# A nanobody against a Deltaproteobacteria cupin

A tyrosine on one strand of the target is the landmark of this site, where the starting nanobody's framework and CDR3 loop converge. The target is a cupin domain-containing protein from a Deltaproteobacteria bacterium. Every structure and binding outcome here comes from computation, not from measurement.

Target: MIVRNLNDPEVIRTSYIAHGGALARMVMTSSFLQGMEFLAYAILPPGHEIEEHIDPVEEIYFVLKGRGIMRVEDDEREVRERDAIWIPAGSAHSLRNHTQEKMEILVIAAYPRRR

Starting nanobody: QVQLQESGGGLVQAGGSLRLSCAASGRTSSLNNMGWFRQAPGKEREFVTAIRLSDGSTNYADSVKGRFTISRDNAKNTAYLQMNSLKPEDTAVYYCAGNDYRGGISFFVPYYWGQGTQVTVSS

Structure prediction before any mutation:
């Protein structure tokens, strides 16, 4: 069993500013995860974003705090605290903090099953 | 079980150049992408650049485009960062990072970190 707290020194030391200005921590990665790719924690300061991109993984964004504008392909909507957003693998997606409060999310990623 | 070791840091005057190296060891066959991050004193570690080892495609932070070049030597399991036209704001500890992520590098996700090498650019 491995347990990691967001405030543990080993998790805080993984902190980085992602392309687009989100502050991210890699809580768990494929260094020991067997089927999942990663669990990350991200903070979006006011006006910052996770820029549009495409991943081979499917993802869940879980909103811990705040609000933002989520886009997946041609679908765009406001998302808020306790929303879970499924992002299909290979879809273009972005998240923008359009508010004056910080936004906090969890990001869970895994490769889809073979087809 | 991938270890990353940076080298080539040092003191340089503004306008100068440095070349950093990052040697990977351990289970390097799982390593798909390598990249560089940097951390200035009192700031968070920020993305600089990444390269996909299979095809050499690259991504650069806007602040370094045109000045920095990432490259790789797959036979040596090594990535290089050529830093030209250095500015005092480039002063930071530079960290090599790597992952086994099979996707692109437009949103580089760091799974492995090196220990860092100091780059100091004096005015």
């Amino acid at each position: 069993m491995i347990v990691r707290n967001l405030n543990d020194p080993e998790v805080i030391r993984t902190s980085y500013i992602a392309h687009g200005g989100a502050l991210a921590r890699m809580v768990m990665t494929s260094s020991f995860l067997q089927g999942m790719e990663f669990l990350a924690y991200a903070i979006l300061p006011p006006g910052h974003e996770i820029e549009e991109h495409i991943d081979p993984v499917e993802e869940i964004y879980f909103v811990l705090k705040g609000r933002g504008i989520m886009r997946v392909e041609d679908d765009e909507r406001e998302v808020r605290e306790r929303d879970a957003i499924w992002i299909p693998a290979g879809s273009a997606h972005s998240l923008r903090n359009h508010t004056q409060e910080k936004m906090e999310i969890l990001v869970i990623a895994a490769y889809p099953r073979r087809r | 079980q991938v270890q990353l070791q940076e080298s080539g840091g040092g003191l340089v005057q503004a306008g100068g150049s440095l070349r950093l190296s990052c040697a990977a060891s351990g289970r390097t066959s799982s390593l798909n992408n390598m990249g560089w991050f940097r951390q200035a004193p009192g700031k968070e570690r920020e993305f600089v650049t990444a390269i996909r080892l299979s095809d050499g495609s690259t991504n650069y932070a806007d602040s370094v485009k045109g000045r920095f070049t990432i490259s790789r030597d797959n036979a040596k399991n090594t990535a290089y960062l050529q830093m030209n036209s250095l500015k005092p704001e480039d002063t930071a500890v530079y960290y090599c990072a790597g992952n086994d992520y099979r996707g692109g590098i437009s949103f580089f996700v760091p799974y492995y970190w090196g220990q860092g090498t100091q780059v100091t650019v004096s005015s």

Numbering runs sequentially along each chain, without an antibody scheme. The tyrosine is target Y16, flanked by the binder's F37, R45, P110 and W113. Each variant makes one swap in the binder's CDR3 and is compared with the incumbent, the best design so far.

## CDR3 across the target's face

Q: Would R to P at position 102 be a gain or a loss for binding?

A: A large predicted loss. Binder R102 lies against target Y111 and hydrogen-bonds to it through the backbone. With proline, no reliable pose emerges. Proline lacks a backbone NH and restricts the loop, either of which could upset this contact.

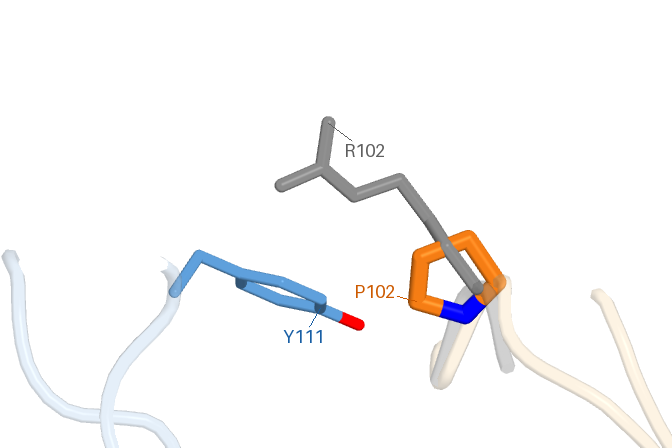
R to P at position 102 near target Y111, overlaid on the incumbent's pose, with the old side chain gray, the new one orange and target residues blue. These views use one predicted model apiece and draw its polar contacts as dashes; the description keeps to bonds found in a majority of the models.

Q: Would the variant with P to T at position 110 bind more weakly than the incumbent, or more strongly?

A: Far more weakly, the prediction says. Binder P110 rests on target Y16, while the threonine variant has no dependable placement. The proline ring probably both fits the aromatic surface and stiffens CDR3.

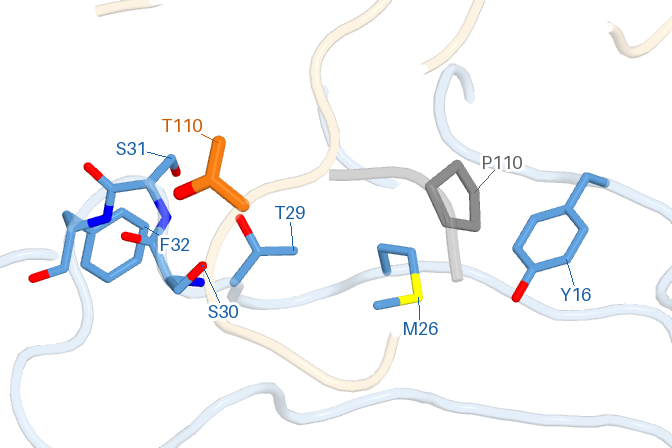
P to T at position 110, overlaid on the incumbent's pose near target Y16, M26 and T29.

Q: How does P to E at position 110 compare with the incumbent in affinity?

A: It falls far short in the model, and its pose is uncertain too. Glutamate gives up the ring that meets target Y16 and adds a charge. Since neutral threonine also fares badly, losing proline may be explanation enough.

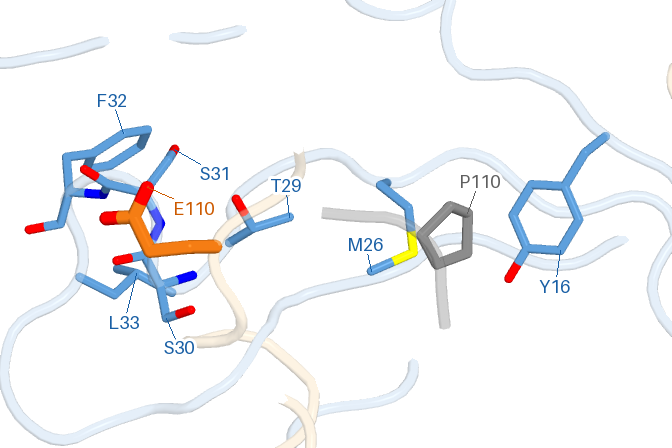
P to E at position 110, overlaid on the incumbent's pose near target Y16, M26 and F32.

Q: Does F to G at position 107 weaken or strengthen the binder's grip?

A: It is predicted to weaken it. Binder F107 touches target A18, I50 and H53. Glycine offers them no side chain and may loosen the loop, though no pose is firm enough to check this.

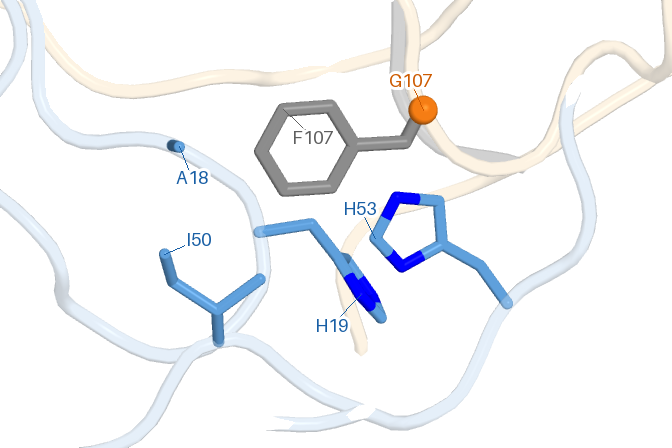
F to G at position 107, overlaid on the incumbent's pose near target A18, I50 and H53.

Q: Does R to Y at position 102 reduce binding?

A: Yes, sharply, by prediction. The variant finds no convincing arrangement. Tyrosine could still make a backbone hydrogen bond to target Y111, which suggests that arginine's side chain matters as well.

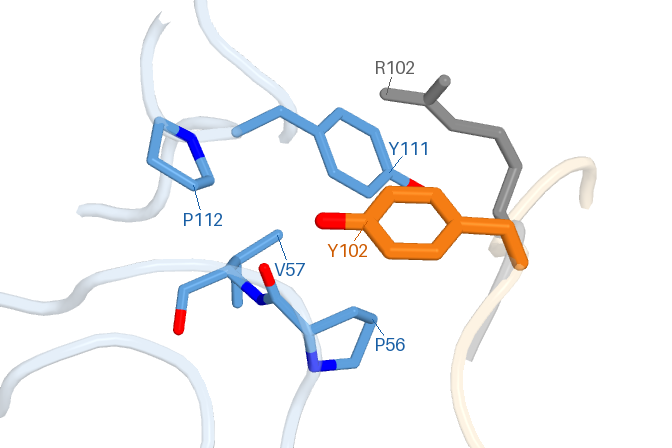
R to Y at position 102, overlaid on the incumbent's pose near target P56, V57 and Y111.

Q: Is R to K at position 102 a gain or a loss?

A: A heavy computed loss, with the docking left unresolved. Lysine keeps the positive charge, so charge alone seems insufficient. Arginine's flat guanidinium group on a flexible stalk may suit target Y111 in a way that proline, tyrosine and lysine cannot copy.

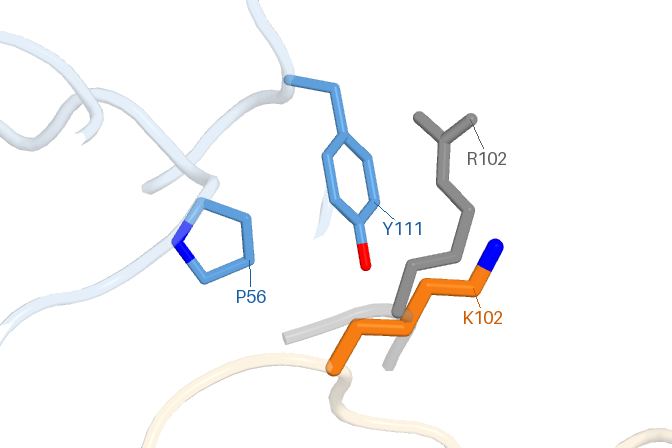
R to K at position 102, with target P56 and Y111.

Q: Would G to L at position 103 make binding weaker or stronger?

A: Much weaker, the model suggests. Binder G103 only grazes target P56, and leucine yields no trustworthy pose. The loop may have little room here, or may need a backbone shape that favors glycine.

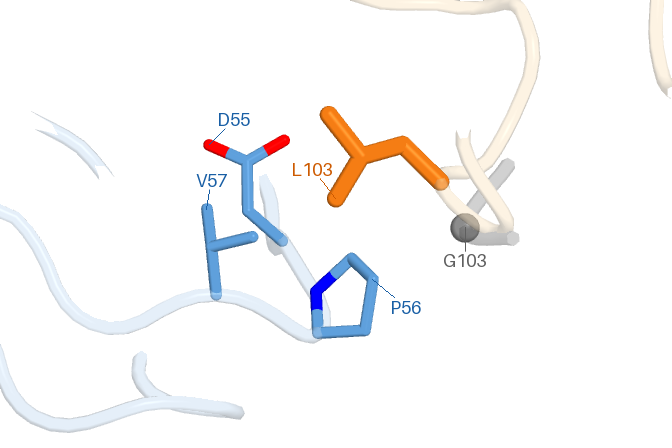
G to L at position 103, overlaid on the incumbent's pose near target D55, P56 and V57.

Q: How does the variant with F to E at position 107 compare with the incumbent?

A: Its predicted affinity is far lower. The ring that meets target A18, I50 and H53 gives way to a long acidic side chain. Without a settled pose, the effects of shape and charge cannot be separated.

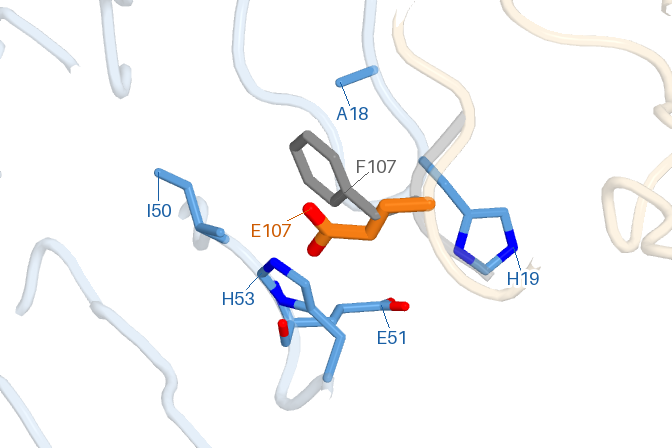
F to E at position 107, overlaid on the incumbent's pose near target H19, I50, E51 and H53.

## The CDR3 base and its middle stretch

Q: Does D to S at position 100 weaken or strengthen the grip?

A: It strengthens the modelled grip, and this variant becomes the incumbent. Binder D100 hydrogen-bonds to target S30 but sits near the like charge of target E37. Serine keeps the bond without the charge, probably relieving repulsion.

Other contacts shift too. Binder Y112 gains target S31, F107 trades target A18 for H19, and R102 nears the positive target R114. Binder F47 stops packing against target H19, as does Y101 against target D55.

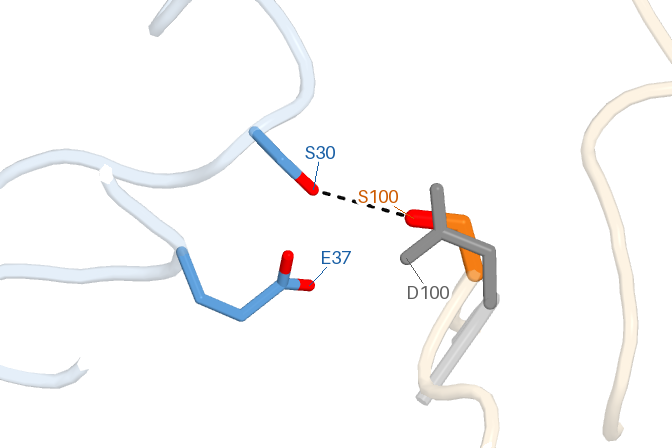
D to S at position 100, with target S30 and E37.

Q: Does S to P at position 106 reduce binding?

A: Yes, a reduction is predicted. Neither residue makes lasting contact with the target, so the contacts offer no explanation. Proline may constrain the loop unfavorably.

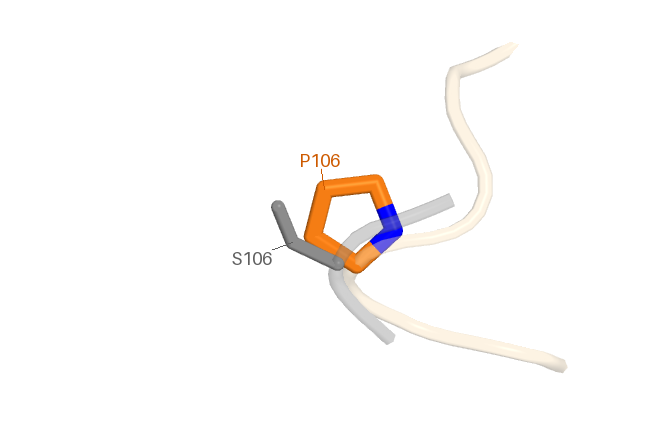
S to P at position 106, with no target residue close enough to draw.

Q: Would I to L at position 105 be a gain or a loss?

A: A predicted gain, and leucine joins S100 in the incumbent. Neither side chain touches the target consistently. Elsewhere, binder P110 picks up target M26 while binder W113 leaves target Y16, hinting at an indirect effect through loop shape.

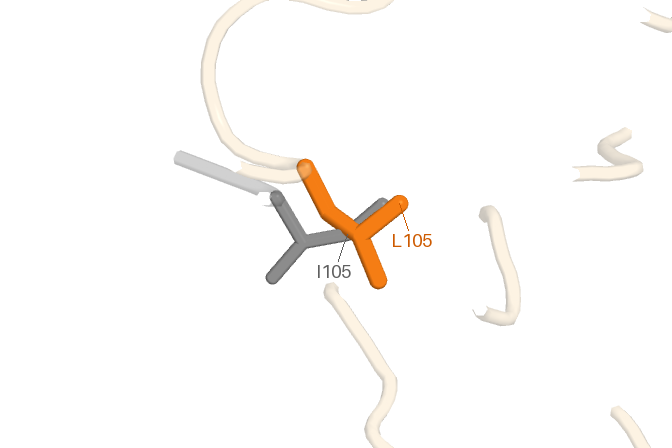
I to L at position 105, with no target residue near enough to show.

## Around target M26, P56 and H19

Q: Would the variant with V to M at position 109 bind more weakly or more strongly?

A: More strongly in the model, so this swap is carried forward too. Both side chains press against target M26 and F38. Methionine is longer and more flexible, and plausibly fits this hydrophobic patch more closely.

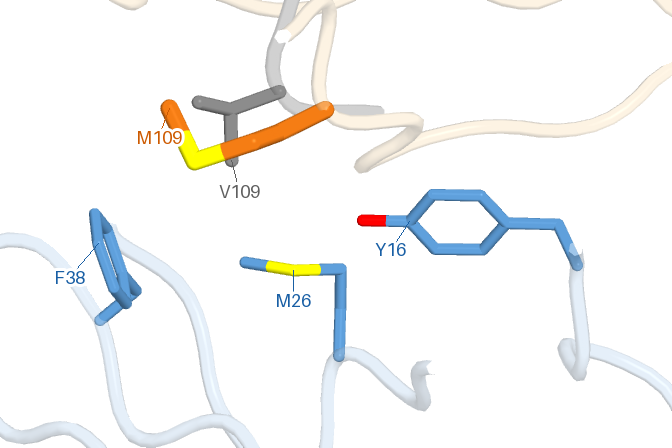
V to M at position 109, with target Y16, M26 and F38.

Q: How does Y to W at position 101 compare with the incumbent?

A: It roughly matches it in predicted affinity, and tyrosine stays. Binder Y101 lies against target E37, P56 and V57 and hydrogen-bonds to D55. Tryptophan covers the same residues but loses the bond, so the bond appears dispensable when a large ring remains.

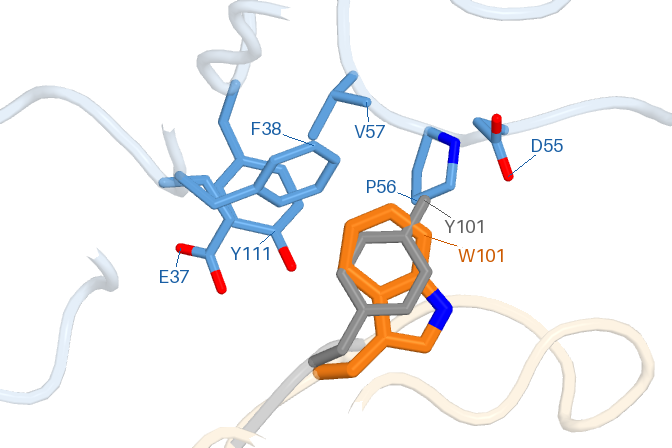
Y to W at position 101, with target E37, D55, P56 and V57.

Q: Does Y to A at position 101 weaken or strengthen the grip?

A: It weakens the computed grip greatly, leaving no credible pose. Alanine has neither the hydroxyl for target D55 nor the ring for E37, P56 and V57. Given the tryptophan result, the ring is probably the greater loss.

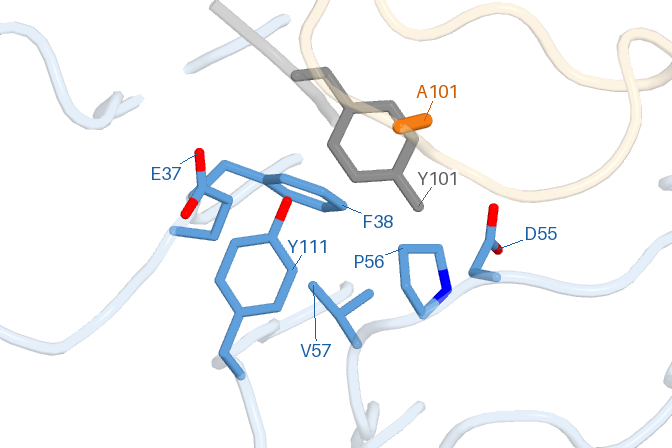
Y to A at position 101, with target E37, D55, P56 and V57.

Q: Does M to I at position 109 reduce binding?

A: Yes, according to the prediction. Isoleucine still reaches target M26 and F38, so the partners do not explain the drop. Like valine, it branches next to the backbone, which may fit less well than methionine's unbranched chain.

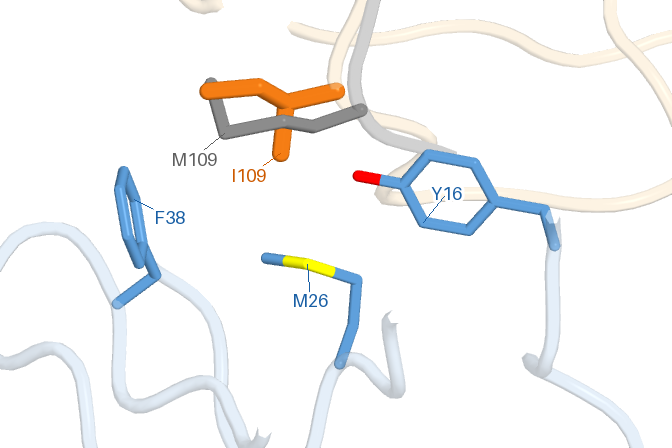
M to I at position 109, with target Y16, M26 and F38.

Q: Would F to D at position 107 be a gain or a loss?

A: Neither, by prediction, and phenylalanine stays. Binder F107 now meets target H19, I50 and H53. Aspartate keeps only H19 but hydrogen-bonds to it, which may compensate. Glycine cannot form that side-chain bond, and glutamate may be too long, although both were tried on the starting design.

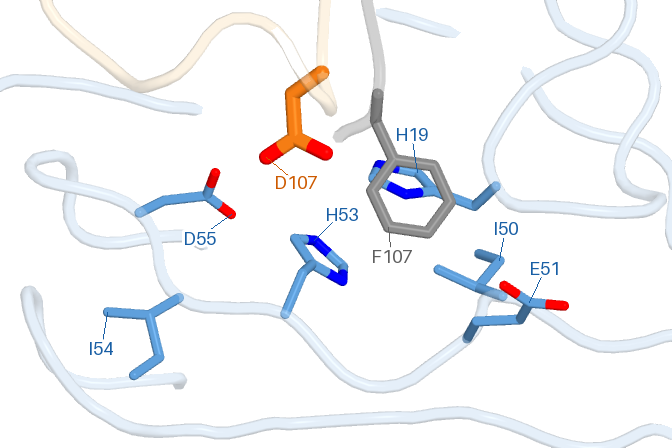
F to D at position 107, with target H19, I50 and H53.

Q: Would G to W at position 103 make binding weaker or stronger?

A: Far weaker, the model indicates. Where glycine skims target P56, tryptophan packs against it and target Y111, which binder Y101 now also touches. The added contacts do not explain the loss. As with leucine, a side chain here may strain the loop.

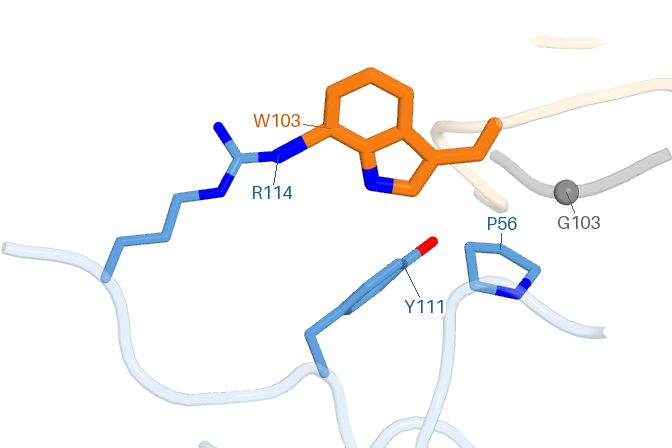
G to W at position 103, with target P56, Y111 and R114.

## The whole interface

The best design carries D to S at position 100, I to L at position 105 and V to M at position 109. It has a confidently modelled interface and is predicted to bind far better than the start.

Final nanobody: QVQLQESGGGLVQAGGSLRLSCAASGRTSSLNNMGWFRQAPGKEREFVTAIRLSDGSTNYADSVKGRFTISRDNAKNTAYLQMNSLKPEDTAVYYCAGNSYRGGLSFFMPYYWGQGTQVTVSS

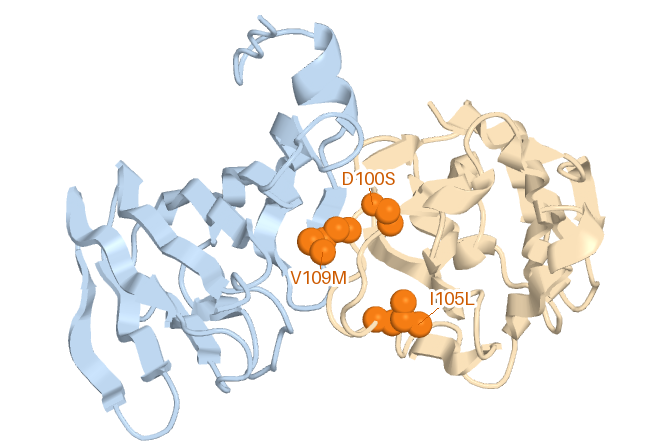
The final complex, with the target pale blue, the binder pale orange and the changed side chains as orange spheres.

Q: What does this target want from a binder?

A: The predictions favor a small, neutral hydrogen-bonding residue at binder position 100, facing target S30 and E37. They favor an aromatic ring at 101 over target P56 and V57, and arginine at 102 against target Y111. Methionine suits 109, on target M26 and F38, and proline suits 110, on target Y16 and M26. Position 107 accepts phenylalanine or aspartate beside target H19. Away from the target, leucine is preferred to isoleucine at 105.

Binder F37, E44 and R45 hold the target strand around Y16 and I17, and binder Y111 hydrogen-bonds to target E37, but none of these is varied.

The predictions disfavor aspartate at 100, alanine at 101, bulk in place of G103, proline at 106, glycine or glutamate at 107, branching near the backbone at 109, and every replacement tried for R102 or P110.